# Changing a nanobody against a PAC domain-containing protein

The target was a PAC domain-containing protein from Pseudomonadota, possibly a single domain of a longer chain. Its site was mostly helical, mixing hydrophobic side chains with an arginine, a lysine and a glutamine.

Target sequence: MAERIRTHDWSDTPLGPIEGWPQSLKTVVGMMVAAPNPMVLLWGQAGTLIYNDGYARFAGRRHPELLGMGAREGWPEIADFNDTNIRRALAGEAWSLKDQELTLDRRGSPEPTWLDLDYVPVGDESGRPAGLIVFVTETTDRVQAERRVREEAERQRQML

Starting nanobody: QVQLQESGGGLVQAGGSLRLSCAASGHISDDSWFGWFRQAPGKEREFVGAILWSVGYTSYADSVKDRFTISRDNAKNTVYLEMNNLKPEDTAVYYCAAVDDIFTDVTNPESYDYWGQGTQVTVSS

Predicted structure:
């Protein structure tokens, strides 16, 4: 992702060219790209999307087109969810969700996913919230496995 | 242009500690990354960790996480690698590297433009 971010044409985004980026934005992006965990930055009111390699793998077929999109355009199936997230973060809130179910189209058709999500507001040089960083852990396989075990136990109970 | 000089290598017993220094000469910007790499005989150069000069943000390889600490001293233009609970597997030549590009794959040796000459660390059992 580092090379792709460096060479992307940001002039058509609300961020503008990299040469004009504030140091606060450059630093957060540099840190995020260096991080091993899936992470995405939603910057400003539009939630302009920047992300690392872990998130690129999570996004599947939506990558690389997601890079530089506003949140509504990038994830239209969860646009209202992200609008709420952006408003909360720009108000200075931080919060977490465990096993949050989201239906995403990342492989050519809508699929249910389950995610642990941590939302952290990011300040600019003024110290006021200017964006939102999201830590993403996919829990789909674990949630589905637990459901299968529960359904098997319930089926066995019904047989008696 | 930046020149890098590692120091502080040597022989240490397993479970011991050692601190390496990387002295930088030249201009260091807010966009600079410093990386630590190591190379054992017959192996490829392995990422150890990196530090973003401006804010001191660090990233580590899983193999050294919780045992190694990277720090910097702005006044001395120096980056440190503090190694604790050393194991024989940590035996290698340790290299300091730098790049003036904040959007860098810090784990890839090819991303770094400047390299020190290395310092030997040997951990005996």
């Amino acid at each position: 992702m580092a090379e792709r971010i460096r060479t992307h044409d940001w002039s058509d985004t609300p961020l503008g060219p990299i040469e004009g980026w504030p140091q606060s934005l450059k630093t957060v992006v540099g840190m995020m790209v260096a991080a091993p965990n899936p992470m995405v930055l939603l910057w400003g009111q539009a939630g302009t999307l920047i992300y690392n390699d872990g998130y690129a793998r999570f996004a599947g077929r939506r990558h690389p087109e997601l890079l530089g999109m506003g949140a509504r355009e990038g994830w239209p199936e969860i646009a209202d969810f992200n609008d709420t997230n952006i408003r909360r973060a720009l108000a200075g809130e931080a919060w977490s969700l465990k096993d949050q179910e989201l239906t995403l189209d990342r492989r050519g058709s809508p699929e249910p996913t389950w995610l642990d999500l941590d939302y952290v507001p990011v300040g600019d040089e003024s110290g006021r919230p200017a964006g939102l960083i999201v830590f993403v852990t996919e829990t789909t396989d674990r949630v589905q496995a637990e459901r299968r075990v529960r359904e098997e136990a319930e089926r066995q109970r019904q047989m008696l | 242009q930046v020149q890098l000089q590692e120091s502080g290598g040597g022989l240490v017993q397993a479970g011991g500690s050692l601190r390496l220094s990387c002295a930088a000469s030249g201009h260091i910007s807010d966009d600079s990354w410093f990386g630590w790499f190591r190379q054992a005989p017959g192996k490829e150069r392995e990422f150890v960790g990196a530090i973003l000069w401006s804010v001191g943000y660090t990233s580590y390889a899983d193999s050294v996480k919780d045992r190694f600490t990277i720090s910097r001293d702005n006044a001395k233009n120096t980056v440190y690698l503090e190694m604790n609970n050393l194991k024989p597997e940590d035996t290698a030549v340790y290299y300091c590297a730098a790049v003036d590009d904040i959007f860098t794959d810090v784990t890839n040796p090819e991303s770094y433009d400047y390299w020190g000459q290395g310092t030997q660390v040997t951990v005996s059992s």

Residues are numbered sequentially along each chain, not by an antibody scheme. Every structure and outcome here is a prediction, with no binding experiment behind it. Each step changed the nanobody that was the running best, beginning with the starting design.

## Step 1: D31L and L52V

D31L with L52V came out far behind in the prediction, with no reliable binding pose. In CDR1, D31 had made a hydrogen bond to target Q23 and a salt bridge to target K26, and leucine's side chain can form neither. L52, in CDR2, had only grazed target T27 and M31. The lost polar contacts are the likelier cause, though neither change was tested alone.

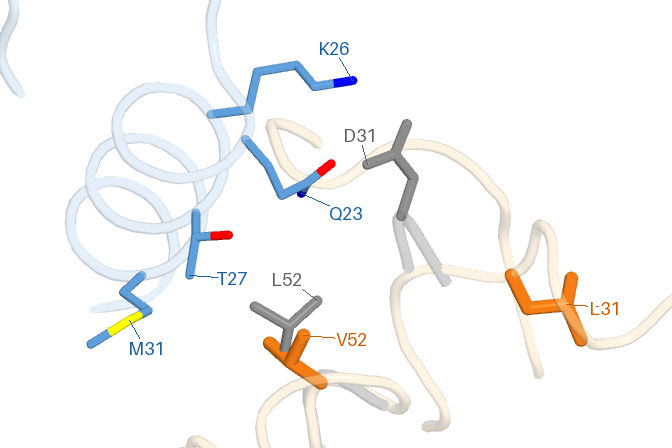
D31L and L52V are laid onto the earlier pose, with old side chains gray, new ones orange and target Q23, K26, T27 and M31 blue. Here and below, any dashes link polar atoms that lie close in one sampled model; the text follows the consensus of the predictions, so the two can differ.

## Step 2: V55Y and T104M

The prediction put V55Y with T104M far behind, and could not place the nanobody with confidence. V55 in CDR2 had rested against target T27, while T104 in CDR3 had skimmed target A2, R6 and V33. Both replacements are larger, so crowding is plausible.

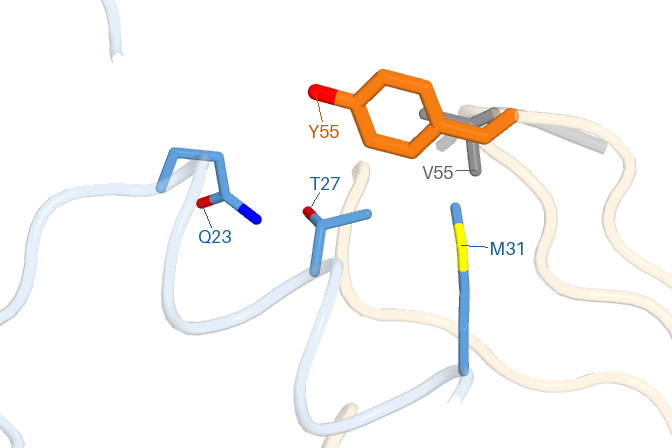
V55Y is shown with target Q23, T27 and M31.

## Step 3: Y57I and F103V

Y57I with F103V also fell far behind, leaving the predicted pose uncertain. Y57 in CDR2 had lain against target M31. F103 in CDR3 had nestled among target I5, I18, W21, K26 and V29, with its backbone hydrogen-bonded to target R6. Small branched side chains probably cover these surfaces less well than aromatic rings.

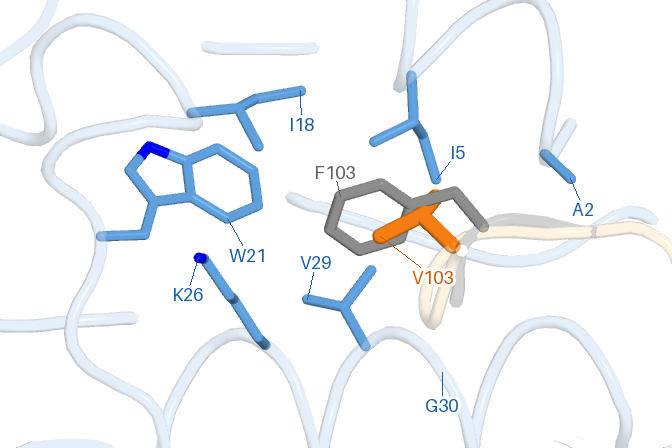
F103V is shown with target I5, I18, W21, K26 and V29.

## Step 4: S54I and S59P

S54I with S59P, both in CDR2, came out ahead in the prediction and became the running best. S54 had hardly reached target T27, whereas I54 settled against target Q23. P59 gave up serine's hydrogen bond to the backbone of target A34, keeping only a faint contact. The added packing may have outweighed that loss, or proline may have stiffened the backbone.

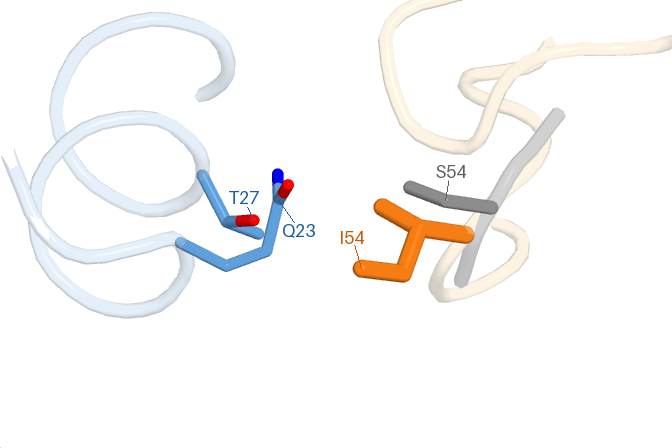
S54I is shown with target Q23 and T27.

## Step 5: D105A

D105A came out about level in the prediction and was not kept. Aspartate and alanine alike only brushed target A2, suggesting that this CDR3 charge contributed little.

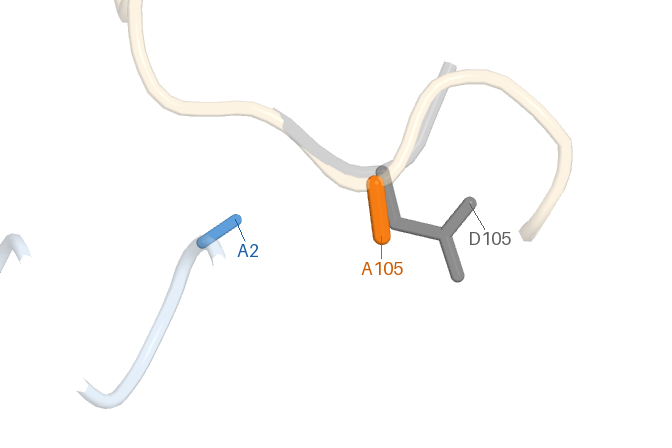
D105A is shown with target A2.

## Step 6: Y57L and T104V

Pairing Y57L with T104V left the design far behind, without a dependable predicted pose. Leucine removed the ring that had met target M31. Valine kept threonine's shape near target A2, R6 and V33 but lacked its hydroxyl. Either loss could have mattered.

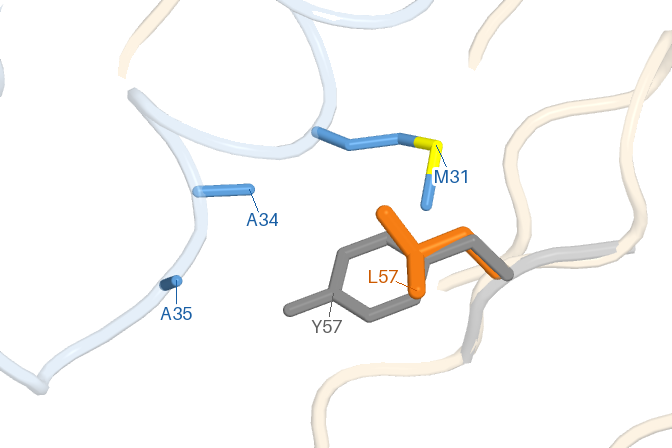
Y57L is laid onto the earlier pose beside target M31, A34 and A35.

## Step 7: D101Q and I102L

The prediction for D101Q with I102L was essentially a tie, so the running best stood. In CDR3, Q101 leaned against target R6 in place of aspartate's salt bridge. L102 stayed against target K26 but exchanged target T27 for G30. Nanobody F103 gained packing with target R6 and G30, while nanobody D31 lost its salt bridge to target K26. These gains and losses may have cancelled.

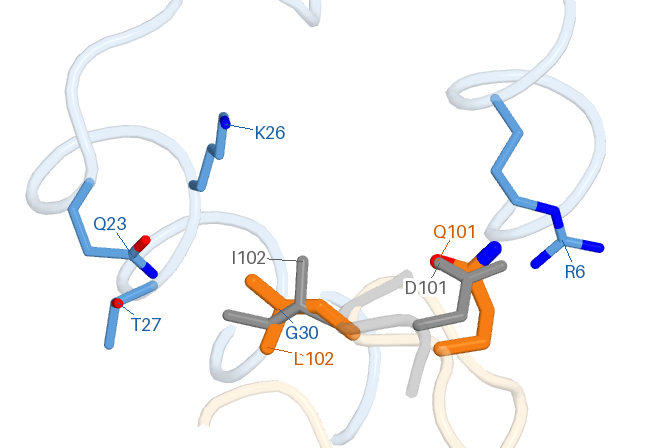
I102L and D101Q are shown with target R6, K26, T27 and G30.

## Step 8: W33D and V106L

W33D with V106L came out far behind, and the model found no convincing pose. W33 in CDR1 and V106 in CDR3 had both pressed against target A34. A charged aspartate is a poor substitute for tryptophan beside a methyl group, though the longer leucine may also have fitted badly.

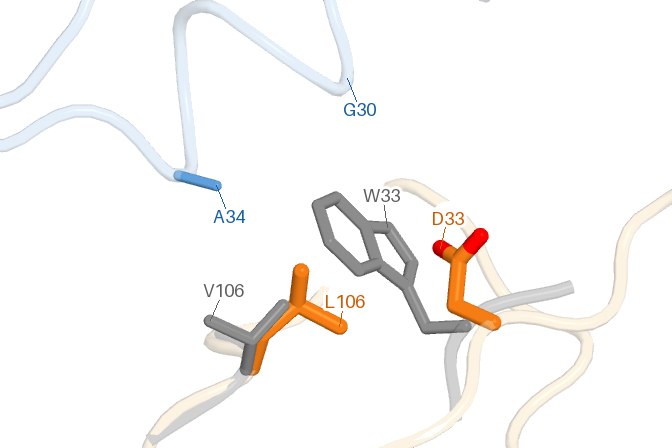
W33D and V106L are laid onto the earlier pose beside target G30 and A34.

## Step 9: Y57I and F103L

Y57I with F103L landed far behind in the prediction, again with an unresolved pose. Leucine is closer than valine to phenylalanine's size, but offers no flat ring to target I18, W21, K26 and V29. Because the ring against target M31 was also gone, leucine's own effect remained unknown.

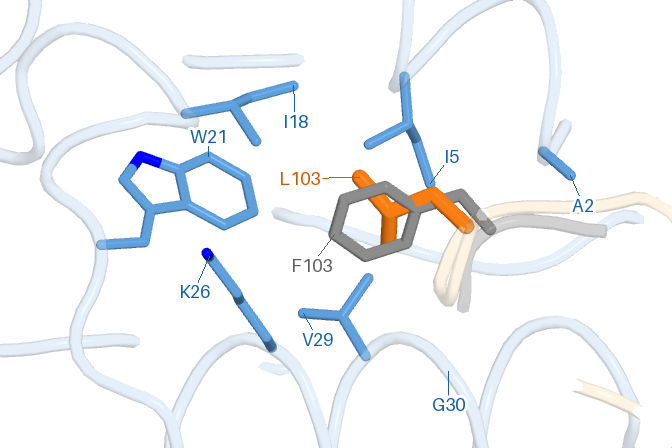
F103L is shown with target I18, W21, K26 and V29.

## Step 10: Y57G

On its own, Y57G put the design far behind, with no trustworthy predicted pose. Glycine removed the whole side chain that had covered target M31 and made the backbone more flexible. Methionine pairs well with aromatic rings, and losing that pairing could explain this and the earlier results at position 57.

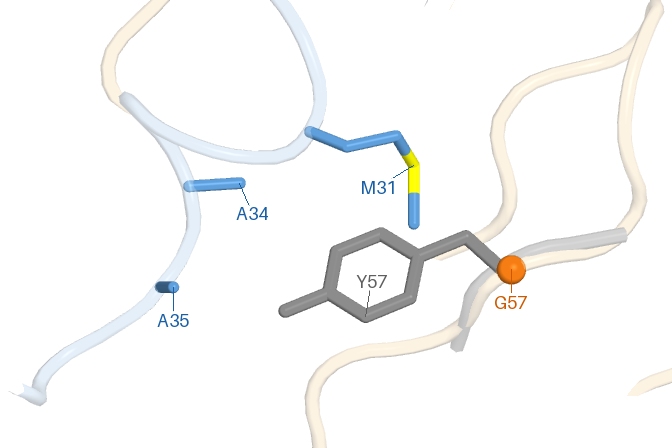
Y57G is shown with target M31, A34 and A35.

## Step 11: D101S

D101S came out ahead in the prediction and was carried forward. Serine lost the salt bridge and scarcely met target R6, and nanobody I102 slipped off target T27. Nanobody F103, however, gained contact with target A2, R6 and G30. Removing aspartate may have let the ring seat more fully, although similar gains in step 7, accompanied by other losses, had brought only a tie.

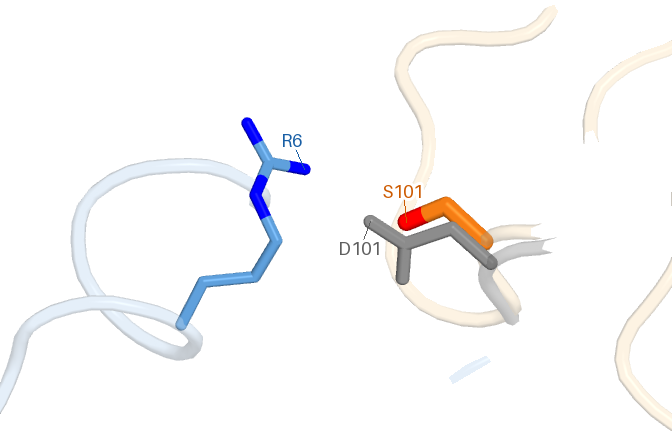
D101S is shown with target R6.

## Step 12: I54S and Y57I

With I54S and Y57I, the design dropped far behind and its predicted pose became unreliable. The changes removed the side chains that had met target Q23 and M31. The starting design had bound in the model with S54, which points to Y57I as the larger problem.

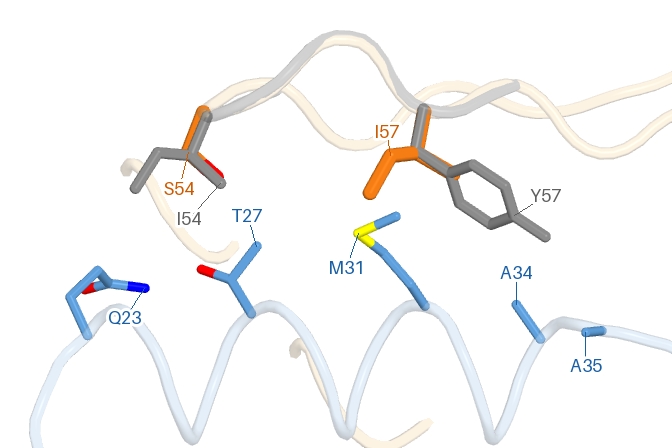
Y57I and I54S are laid onto the earlier pose beside target Q23, T27, M31 and A34.

## Step 13: S101E and D105A

S101E with D105A moved ahead in the prediction, giving a new running best. E101 both lay along target R6 and formed a salt bridge with it. Nanobody F103 lost target A2 but kept target R6 and G30, and A105 still only brushed target A2. Since D105A had been neutral in an earlier design, glutamate probably supplied the gain, its extra length perhaps allowing charge pairing without disturbing the ring.

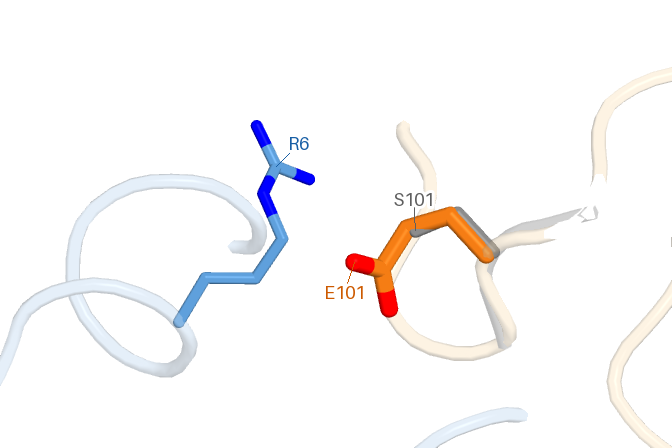
S101E is shown with target R6.

## Step 14: E101D and I102R

E101D with I102R came out far behind, with no settled pose in the prediction. Aspartate shortened the side chain reaching target R6, but earlier designs had tolerated it. Arginine is the stronger suspect, since it put a positive charge where I102 had rested against the positive target K26.

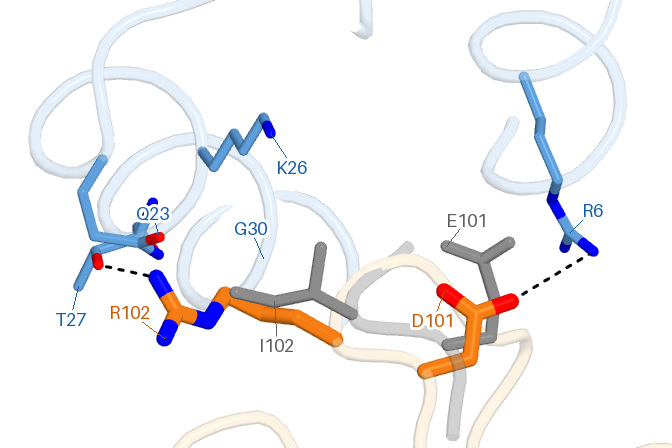
I102R and E101D are shown with target R6, K26, T27 and G30.

## Step 15: Y57D and F103W

The model placed Y57D with F103W far behind and gave no credible pose. Aspartate brought a charge to the partner of the hydrophobic target M31. Tryptophan may have been too large for the space around target W21, K26 and V29, but losing Y57 could account for the result by itself.

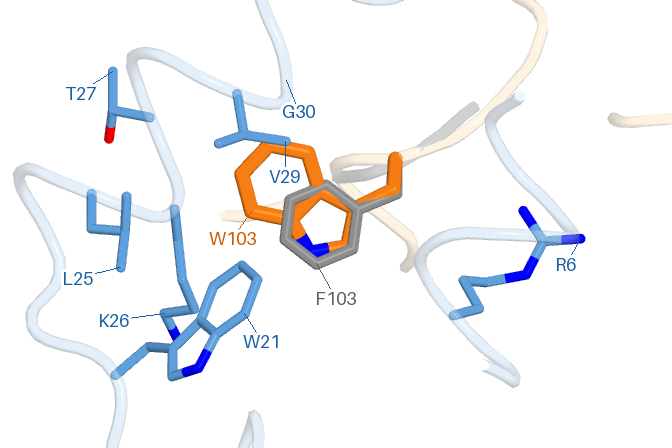
F103W is laid onto the earlier pose beside target R6, W21, K26, V29 and G30.

## Step 16: L52I and F103D

L52I with F103D trailed far behind in the prediction, without a secure pose. L52I was a mild change at a position just skimming target T27 and M31. F103D replaced the ring among target I5, I18, W21 and V29 with a small charged group, making it the more probable cause.

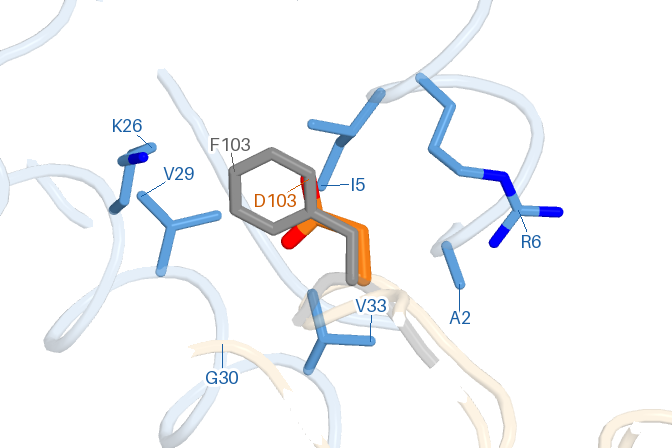
F103D is laid onto the earlier pose beside target I5, R6, K26 and V29.

## Step 17: D31Q and T104I

D31Q with T104I came out far behind in the prediction. Q31 kept the hydrogen bond to target Q23 and nestled against that residue, but could not form the salt bridge to target K26. Nanobody I102 also lost target K26, while I104, like threonine, only grazed target A2, R6 and V33. Releasing the lysine may have been costly, but the salt bridge alone is an incomplete explanation, since step 7 lost it and stayed level.

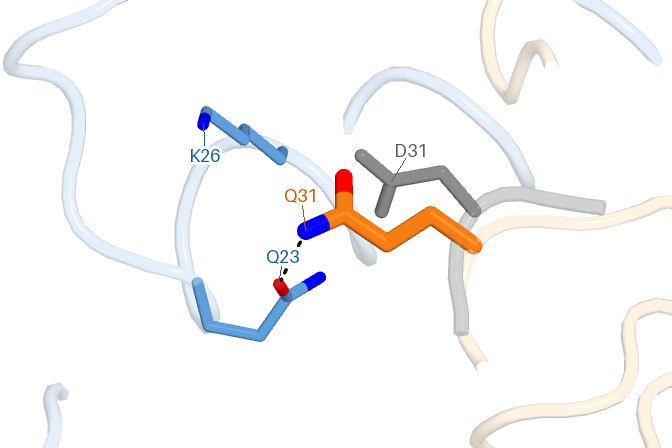
D31Q is shown with target Q23 and K26.

## Step 18: W33S and F103Y

W33S with F103Y fell far behind, and the predicted pose was doubtful. Serine removed the broad ring against target A34, while tyrosine added a hydroxyl in the largely nonpolar surroundings of target W21 and V29. Either could have been responsible.

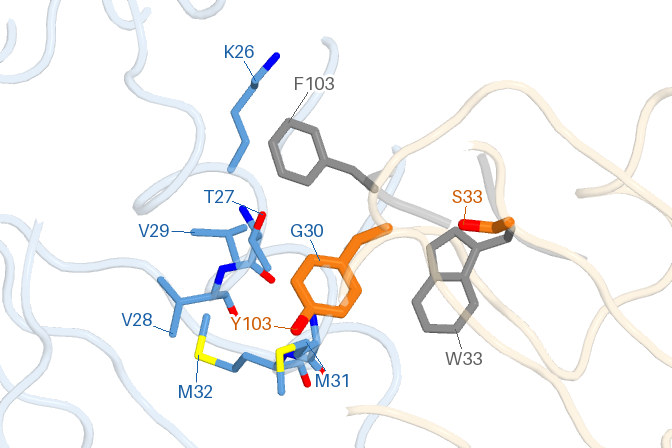
F103Y and W33S are laid onto the earlier pose beside target K26, V29, G30 and M31.

## What this target wants from a binder

The best design came from step 13 and carried S54I, S59P, D101E and D105A. It came out far ahead of the start in the prediction, with a confidently modelled interface.

Final nanobody: QVQLQESGGGLVQAGGSLRLSCAASGHISDDSWFGWFRQAPGKEREFVGAILWIVGYTPYADSVKDRFTISRDNAKNTVYLEMNNLKPEDTAVYYCAAVDEIFTAVTNPESYDYWGQGTQVTVSS

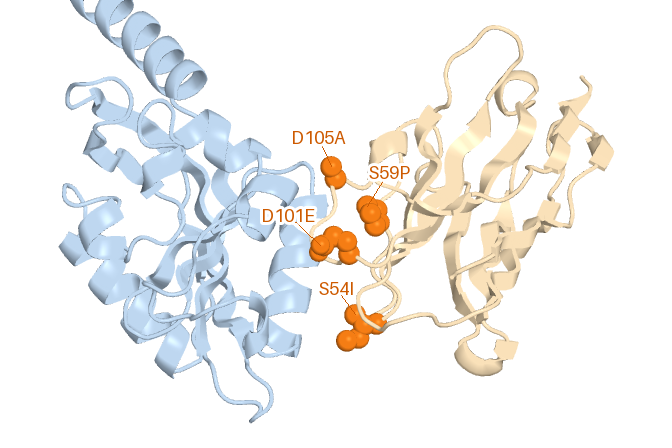
The final complex shows the target in pale blue, the nanobody in pale orange and side chains that differ from the start as orange spheres.

The predictions favor a hydrophobic core, with nanobody F103 among target I5, I18, W21 and V29, and nanobody Y57 against target M31. Every variant replacing either ring fell far behind, although only Y57 was changed alone. Around them, the favored design sets W33 and V106 against target A34, V55 against target T27, I54 against target Q23 and I102 against target K26.

For the target's charged residues, the predictions favor aspartate at nanobody position 31, meeting target Q23 and K26, and glutamate at position 101, meeting target R6. Fit appears to matter as much as charge, since serine at 101 beat aspartate without a salt bridge. Position 105 needs no charge.

The predictions argue most directly against removing Y57. On the weaker evidence of paired changes, they also discourage replacing nanobody D31, W33, F103 or T104, adding bulk at position 55, and placing a positive charge beside target K26.